Antibody mutations against a Xanthomonadaceae phosphopantetheine-binding protein

Target sequence: MSEDIGTIINSFIANYAGVPAESLADPDVRLDSLNIDSLGVVELLFDIEEKYAVHIDDPLQLKDLTLQELHAMVAELIERKAAEIPPAETIASAVSAGTAPAQV

Starting antibody Fv, with each chain numbered sequentially: VH: QVQLQQPGSELVRPGASVKLSCKASGYDVTSLRMHWVKQRPGQGLEWIGNIWSGYNIINYNEKFKRKATLTVDTSSNTAYMELSSLTSEDSAVYFCTVEDDKYWGQGTSVTVSS VL: DVVMTQTPLSLPVSLGDQASISCRSSQSLLNSDGNSFLHWYLQKPGQSPKLLIYKASNRDSGVPDRFSGSGSGTDFTLKISRVEAEDLGVYFCSQDLKRPRTFGGGTKLEIK

The two are predicted to dock like this:
Amino acid sequence: MSEDIGTIINSFIANYAGVPAESLADPDVRLDSLNIDSLGVVELLFDIEEKYAVHIDDPLQLKDLTLQELHAMVAELIERKAAEIPPAETIASAVSAGTAPAQV
Amino acid sequence: QVQLQQPGSELVRPGASVKLSCKASGYDVTSLRMHWVKQRPGQGLEWIGNIWSGYNIINYNEKFKRKATLTVDTSSNTAYMELSSLTSEDSAVYFCTVEDDKYWGQGTSVTVSS
Amino acid sequence: DVVMTQTPLSLPVSLGDQASISCRSSQSLLNSDGNSFLHWYLQKPGQSPKLLIYKASNRDSGVPDRFSGSGSGTDFTLKISRVEAEDLGVYFCSQDLKRPRTFGGGTKLEIK
Repeated sequence: MSEDIGTIINSFIANYAGVPAESLADPDVRLDSLNIDSLGVVELLFDIEEKYAVHIDDPLQLKDLTLQELHAMVAELIERKAAEIPPAETIASAVSAGTAPAQV
Repeated sequence: QVQLQQPGSELVRPGASVKLSCKASGYDVTSLRMHWVKQRPGQGLEWIGNIWSGYNIINYNEKFKRKATLTVDTSSNTAYMELSSLTSEDSAVYFCTVEDDKYWGQGTSVTVSS
Repeated sequence: DVVMTQTPLSLPVSLGDQASISCRSSQSLLNSDGNSFLHWYLQKPGQSPKLLIYKASNRDSGVPDRFSGSGSGTDFTLKISRVEAEDLGVYFCSQDLKRPRTFGGGTKLEIK
């Protein structure tokens, strides 16, 4: 199943908040308005880091992000990490795989 | 020692644009969320928007979405707000602030003269 | 937009008096984490605003303990237990729970 970054992140959030993923449809909901304590926020962001092999500085300062902002932040971090791959290798990988562009 | 440096004043003509600077020192401008705030005499404070360029997060108050453009130049460690199609209602002091309003620039007084 | 209403508009005091400033919001500022996203600032003449109180009751670092904030939801109060000359200026409340961020109209604390 092709999934966007937002859907995957919302499934992590739903798990930590103890809510159905469907209740996270409003992109303007703030992370700190969900029933997740500070430890849960840190663990949520570590799961995102592990899933996408990215680094998130100062995870507790991100509690006031909306869901849309959190999705955009993760997409930007993924795009920056992908840009560290040499261009020739990146082009060859995309051509030989024949897949849709990575979600960033 | 986070500091934000803004020019003291700008005199501009109606219909023109102006690009207001907020030079950061003591931190990397991409690493903190910066807010821009307008203050007209006797009108109080209005939030224009914010930018967190390290995370590609930019938000505007709908009232200012066609008036203001927020950008960052990482090479100069400077944030900018461009105000377009200036009118007398744009005459105000404009502040930048970071770290949840802990640090403020001194403000730039923009005067739109007829 | 959340409307922030401050009273009084002007508050004349003598030095050493207690001062009390009210801020009311048109919508609840109480987040589900138990915090109210209401903040207080002082702006002295010719200066930028300075944060005093964040999330209704927490003093920012370096703010004297004569400043205290209270309230939750829609009704908030800033108290100054003994007004000093350095406390004179315009006080603003703000909210940042719901976008756009909005500010109260200000309360001028001044000498009788």

Every structure and binding effect described here is a computed prediction, not a measurement.

1. Q: What happens when light-chain Ser32, in CDR-L1, is mutated to Tyr? A: The candidate is predicted to bind far more weakly than the starting design, which remains the parent. Ser32 hydrogen-bonds to the backbone of target Ser33, whereas with Tyr the complex cannot be placed reliably. A large ring probably fits poorly so close to the target's main chain.

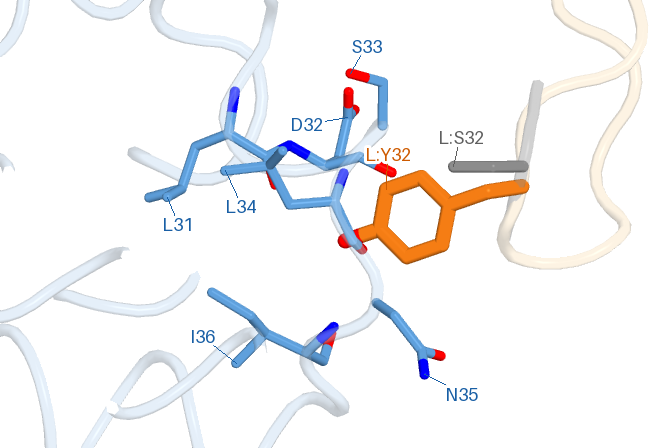
Light-chain Ser32 to Tyr, laid onto the parent's pose near target Asp32, Ser33 and Leu34, with the old side chain gray, the new one orange and target residues blue. These views use one predicted model apiece and draw its polar contacts as dashes; the text goes by what most predictions agree on, which may be fewer bonds.

2. Q: How does heavy-chain Arg33 to Lys, in CDR-H1, fare? A: Predicted affinity is much lower, and the parent stays. Arg33 forms a salt bridge with Asp64 in a target loop, while the Lys candidate has no dependable pose. Since the charge is preserved, the longer reach and broad hydrogen-bonding tip of Arg may be what matter.

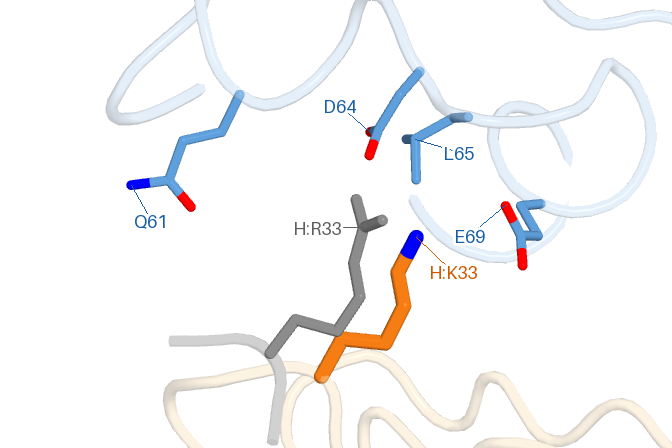
Heavy-chain Arg33 to Lys, with target Gln61, Asp64, Leu65 and Glu69.

3. Q: What comes of combining heavy-chain Arg33 to Phe with heavy-chain Asn56 to Gly, in CDR-H2? A: The pair is predicted to bind much more weakly and is dropped. Phe cannot make the salt bridge to target Asp64, and Gly lacks the side chain that Asn56 rests against target Glu76. The binding mode becomes uncertain, and the two effects cannot be separated.

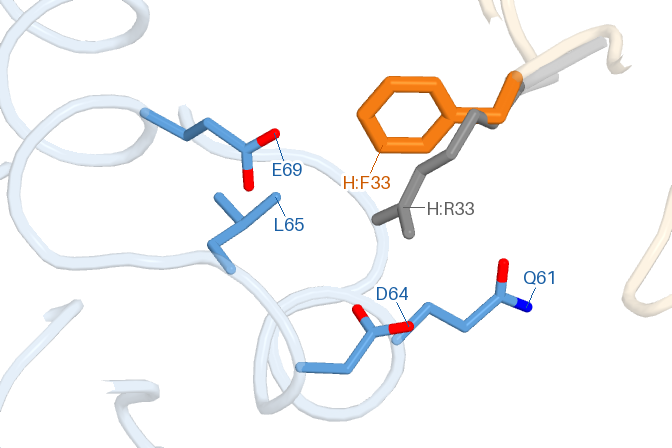
Heavy-chain Arg33 to Phe, laid onto the parent's pose near target Gln61, Asp64, Leu65 and Glu69.

4. Q: What does heavy-chain Tyr55 to Lys do in CDR-H2? A: It lowers predicted affinity sharply, so the parent is kept. Tyr55 lies against Leu62, Met73 and Leu77, a hydrophobic patch on the target's helices. With Lys, no reliable arrangement emerges. A flexible, charged side chain is probably a poor substitute for a ring on this greasy surface.

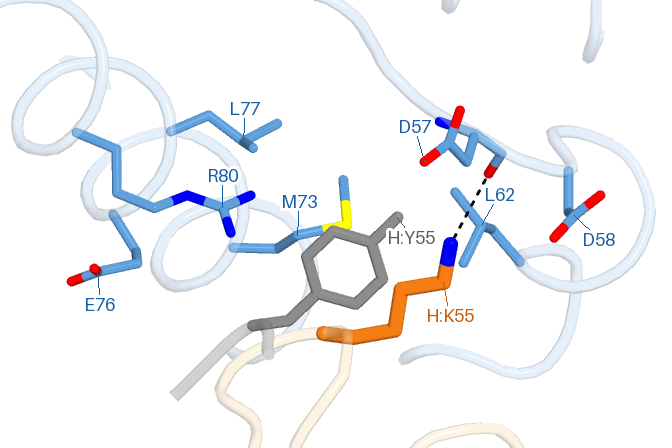
Heavy-chain Tyr55 to Lys, with target residues including Leu62, Met73 and Leu77.

5. Q: What is the effect of light-chain Asp96 to Ser, in CDR-L3? A: Far weaker binding is predicted, and the mutation is discarded. Asp96 hydrogen-bonds through its backbone to target Arg30, and the Ser candidate has no trustworthy pose. Ser has the same backbone, so that contact alone does not explain the result. The acid may shape the loop or attract Arg30.

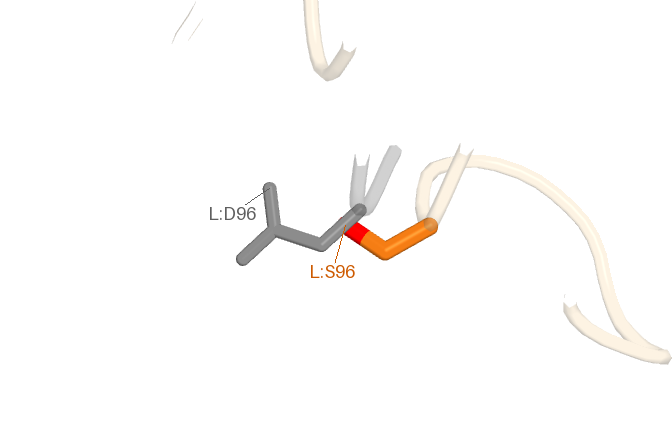
Light-chain Asp96 to Ser, with no target residue close enough to be drawn.

6. Q: What if heavy-chain Tyr55 to Lys is paired with light-chain Arg99 to His, in CDR-L3? A: This candidate is predicted to bind far more weakly than the parent, which stands. The mutations replace the ring on the hydrophobic patch and the Arg that pairs with target Glu69, and the pose is unresolved. Lys55 alone causes a large drop, so little can be learned here about His99.

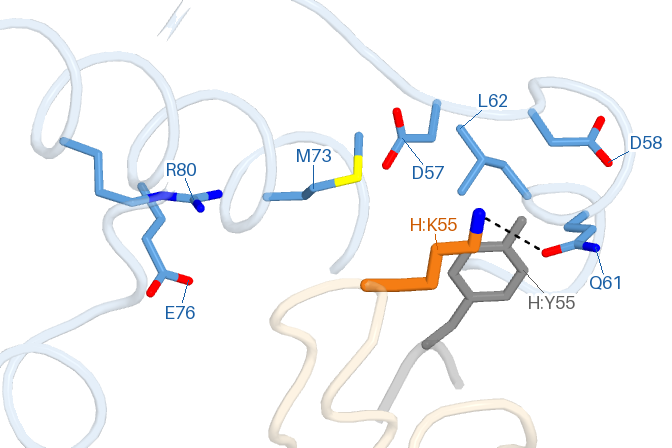
Heavy-chain Tyr55 to Lys in the double mutant, with target residues including Leu62, Met73 and Glu76.

7. Q: How does heavy-chain Ile57 to Leu, in CDR-H2, compare with the parent? A: It is predicted to bind more tightly and becomes the new parent. Ile57 touches target Glu69, while Leu keeps that contact and also reaches target Leu65. Moving the branch farther from the backbone seems to improve the fit, even though light-chain Phe37 loses contact with target Arg30.

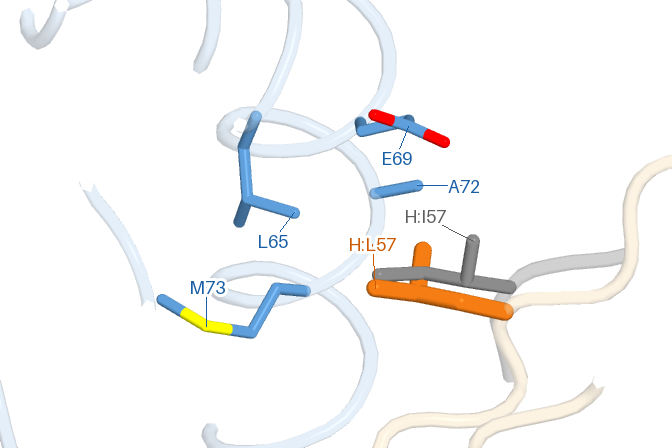
Heavy-chain Ile57 to Leu, with target Leu65, Glu69, Ala72 and Met73.

8. Q: What follows from light-chain Asn31 to Ser, in CDR-L1? A: Predicted affinity falls a long way, and the Leu57 parent is retained. Asn31 hydrogen-bonds to the backbone of target Asp32 and sits against target Ser33. The Ser candidate cannot be positioned with confidence. The shorter side chain may miss a bond on which this particular parent depends.

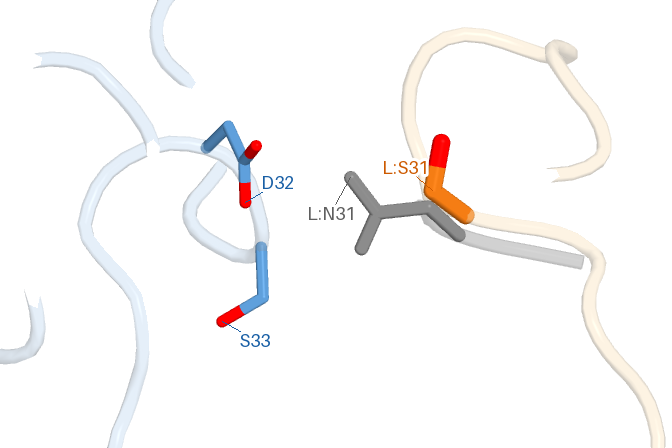
Light-chain Asn31 to Ser, laid onto the parent's pose beside target Asp32 and Ser33.

9. Q: What does light-chain Arg99 to His do on its own? A: The candidate is predicted to bind more weakly and is set aside. Arg99 forms a salt bridge with target Glu69, but His, shorter and mostly uncharged, makes no lasting contact. Heavy-chain Arg33 picks up Glu69 and light-chain Phe37 regains target Arg30, while heavy-chain Leu57 loses target Leu65. The rearrangement apparently does not make up for the losses.

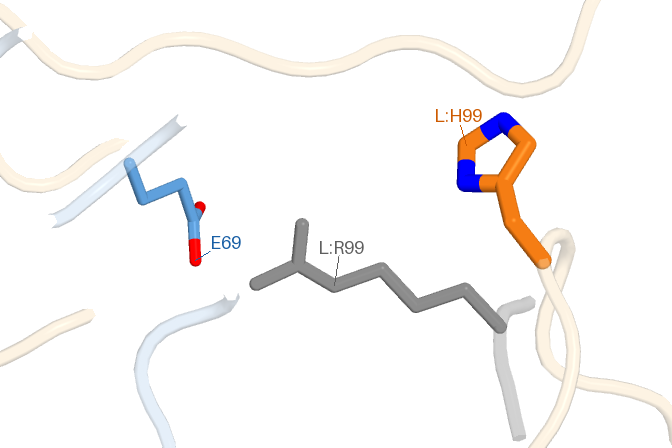
Light-chain Arg99 to His, with target Glu69.

10. Q: What happens with heavy-chain Arg33 to Gln? A: Predicted affinity is far lower, leaving the parent unchanged. Gln can hydrogen-bond but cannot form the salt bridge to target Asp64, and no credible pose is found. Together with the Lys result, this suggests that neither polarity nor charge alone replaces Arg.

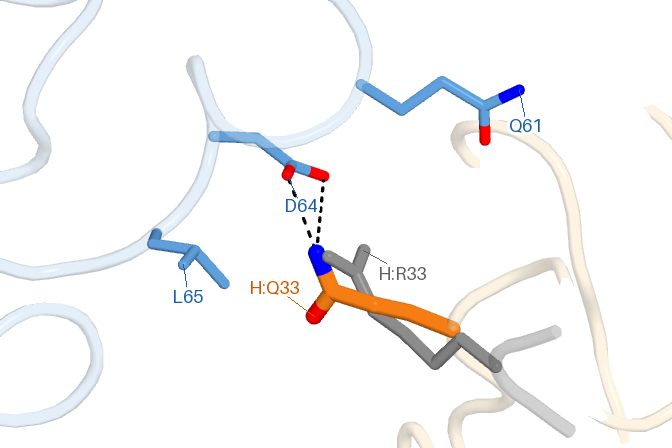
Heavy-chain Arg33 to Gln, with target Gln61, Asp64 and Leu65.

11. Q: What is the result of light-chain Ser32 to Gly together with light-chain Pro100 to Lys, in CDR-L3? A: The candidate is predicted to bind far more tightly, and both mutations pass into the new parent. Gly32 keeps a hydrogen bond to target Ser33, now backbone to backbone, while neither Pro nor Lys at position 100 makes a persistent target contact. The pose shifts. Heavy-chain Arg33 gains a salt bridge to target Glu69 as light-chain Arg99 gives its own up and lies at target Asp28. Heavy-chain Trp52 gains contact with target Leu65, and light-chain Phe37 with target Arg30, whereas heavy-chain Tyr55 leaves target Leu77 and heavy-chain Leu57 leaves Leu65. Adding Gly and removing Pro may let the light-chain loops settle differently, but neither mutation can be credited separately.

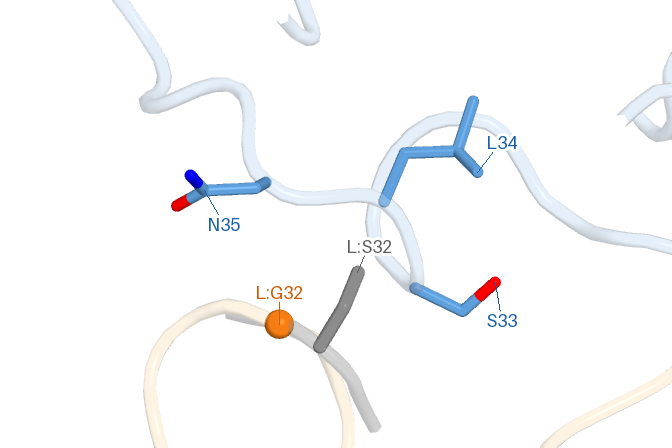
Light-chain Ser32 to Gly, with the old binder laid onto the new pose beside target Ser33, Leu34 and Asn35.

12. Q: How does heavy-chain Arg33 to Lys fare in this parent? A: It is predicted to bind much more weakly and is not kept. Arg33 bridges target Asp64 and Glu69, but Lys holds only Glu69. The pose moves, and despite some new contacts, hydrogen bonds are lost from heavy-chain Tyr55 to target Asp57, light-chain Asp96 to target Arg30, and light-chain Arg99 to target Asp28. By spanning the acids, Arg probably helps orient the whole antibody.

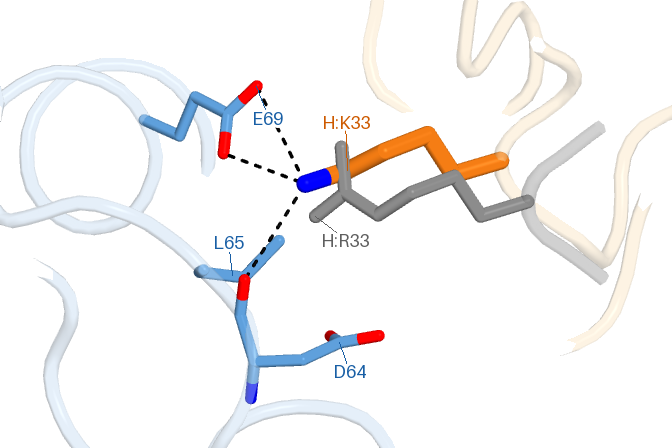
Heavy-chain Arg33 to Lys, with target Asp64, Leu65 and Glu69.

13. Q: What do light-chain Leu97 to Glu and light-chain Arg99 to Tyr do together in CDR-L3? A: They reduce predicted affinity greatly, so the parent holds. Leu97 only grazes target Arg30 and Ser33. Arg99 makes a salt bridge and a backbone hydrogen bond with target Asp28, and lies against Asp28 and Thr66. The double mutant has no well-defined pose. Removing a positive charge and adding a negative one near an acidic loop may be unfavorable, though each mutation's share is unknown.

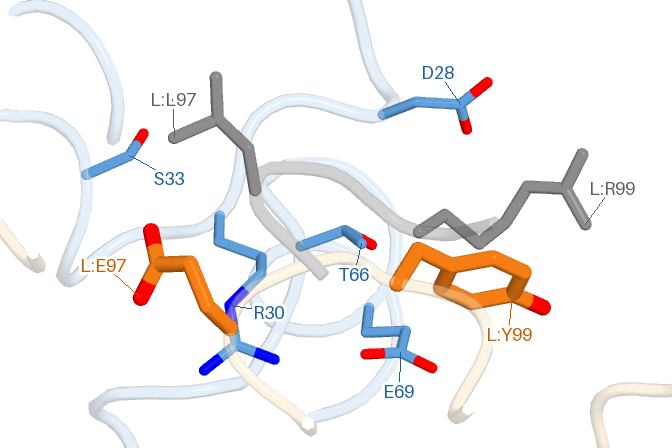
Light-chain Leu97 to Glu and Arg99 to Tyr, with target Asp28, Arg30, Ser33, Thr66 and Glu69.

14. Q: And light-chain Arg99 to Ser? A: Weaker binding is predicted, and Arg99 stays. Ser only brushes target Asp28 and Thr66, losing the salt bridge and backbone hydrogen bond. The pose shifts, and heavy-chain Tyr55 no longer bonds to the backbone of target Asp57. As with His, the position appears to need length and positive charge.

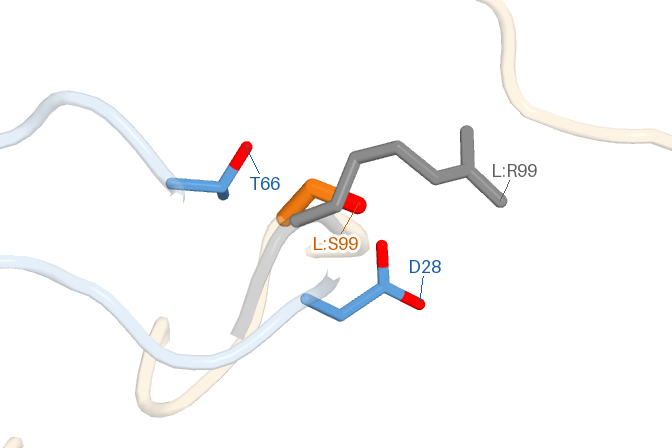
Light-chain Arg99 to Ser, with the old binder laid onto the new pose near target Asp28 and Thr66.

15. Q: What happens when heavy-chain Gly54 to Phe, in CDR-H2, accompanies light-chain Asn31 to Ser? A: Predicted affinity is higher, and this candidate becomes the parent. Gly54 scarcely reaches target Arg80, whereas Phe54 hydrogen-bonds to it through its own backbone, so the ring may act by settling the loop. Ser31 still touches target Ser33 but lacks the bond to target Asp32, and heavy-chain Tyr55 loses its bond to target Asp57. Ser31 alone is very costly in candidate 8. Either Phe54 compensates or the shifted pose relies less on Asn31, and the gain cannot be assigned to one mutation.

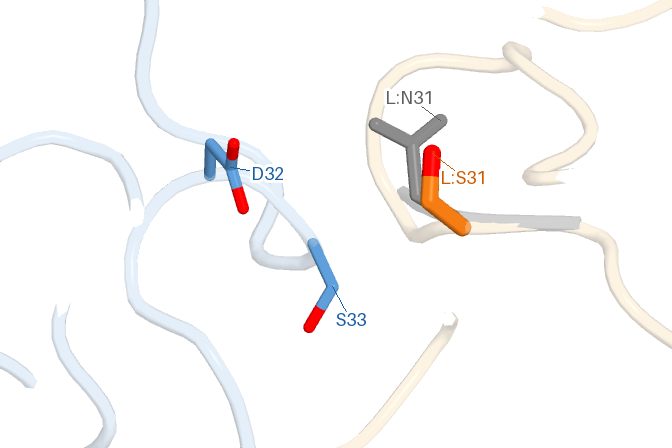
Light-chain Asn31 to Ser, with target Asp32 and Ser33.

16. Q: How does heavy-chain Leu32 to Tyr, in CDR-H1, perform alongside heavy-chain Tyr55 to Gln? A: The pair is predicted to bind far more weakly, and the parent is kept. Leu32 lightly touches target Gln61, while Tyr32 has no stable contact. Gln55 retains target Leu62 but loses Met73, and heavy-chain Phe54 loses its bond to target Arg80. Poorer cover of the hydrophobic patch would agree with the Lys55 result, although Tyr32 may also contribute.

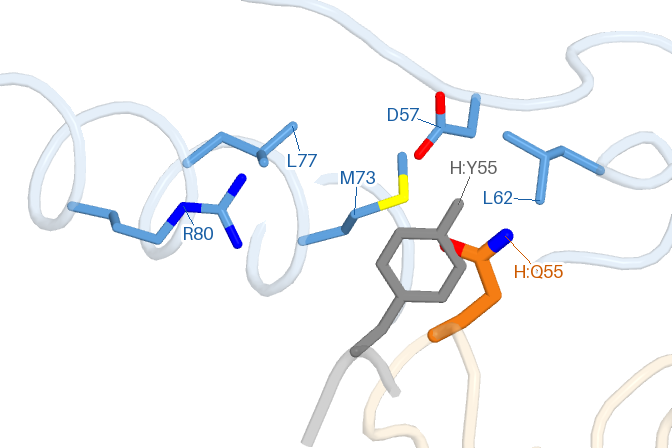
Heavy-chain Tyr55 to Gln, with target Asp57, Leu62, Met73, Leu77 and Arg80.

The best design overall is candidate 15, which is predicted to bind far more tightly than the start and has a confidently modelled interface. It carries heavy-chain Gly54 to Phe and Ile57 to Leu, with light-chain Asn31 to Ser, Ser32 to Gly and Pro100 to Lys.

Final sequence: VH: QVQLQQPGSELVRPGASVKLSCKASGYDVTSLRMHWVKQRPGQGLEWIGNIWSFYNLINYNEKFKRKATLTVDTSSNTAYMELSSLTSEDSAVYFCTVEDDKYWGQGTSVTVSS VL: DVVMTQTPLSLPVSLGDQASISCRSSQSLLSGDGNSFLHWYLQKPGQSPKLLIYKASNRDSGVPDRFSGSGSGTDFTLKISRVEAEDLGVYFCSQDLKRKRTFGGGTKLEIK

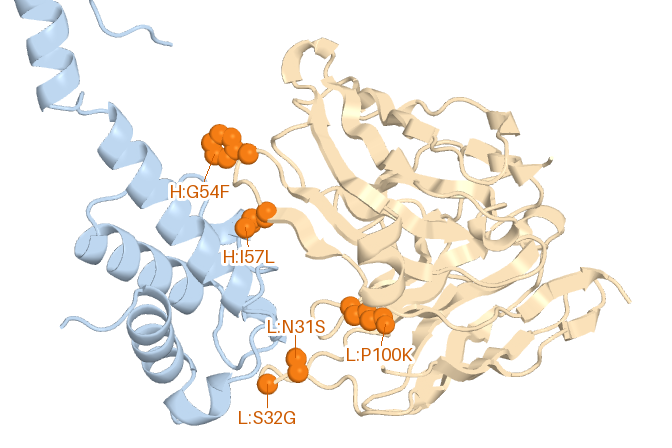
The whole final complex, with the target pale blue, the binder pale orange and side chains that differ from the start as orange spheres.

For this target, the predictions favor Arg facing its acidic residues: heavy-chain Arg33 between target Asp64 and Glu69, and light-chain Arg99 at target Asp28. They also favor keeping light-chain Asp96, which pairs with target Arg30 in the final model, where light-chain Lys98 meets target Asp26 and light-chain Phe37 lies against target Arg30, Asp32 and Ser33.

The hydrophobic patch appears to suit aromatic cover, with heavy-chain Tyr55 on target Leu62 and Met73, and heavy-chain Trp52, which is never varied, on target Leu62 and Leu65. Nearby, Leu is preferred to Ile at heavy-chain position 57. Light-chain position 32 seems to need a small residue against the backbone of target Ser33. Light-chain Gly32 and Lys100 are supported only as a pair, as are heavy-chain Phe54 and light-chain Ser31.

The predictions argue against replacing either key Arg, even with Lys at heavy-chain position 33, against removing the acid at light-chain position 96, against bulk at light-chain position 32, and against trading the ring of heavy-chain Tyr55 for a flexible polar side chain.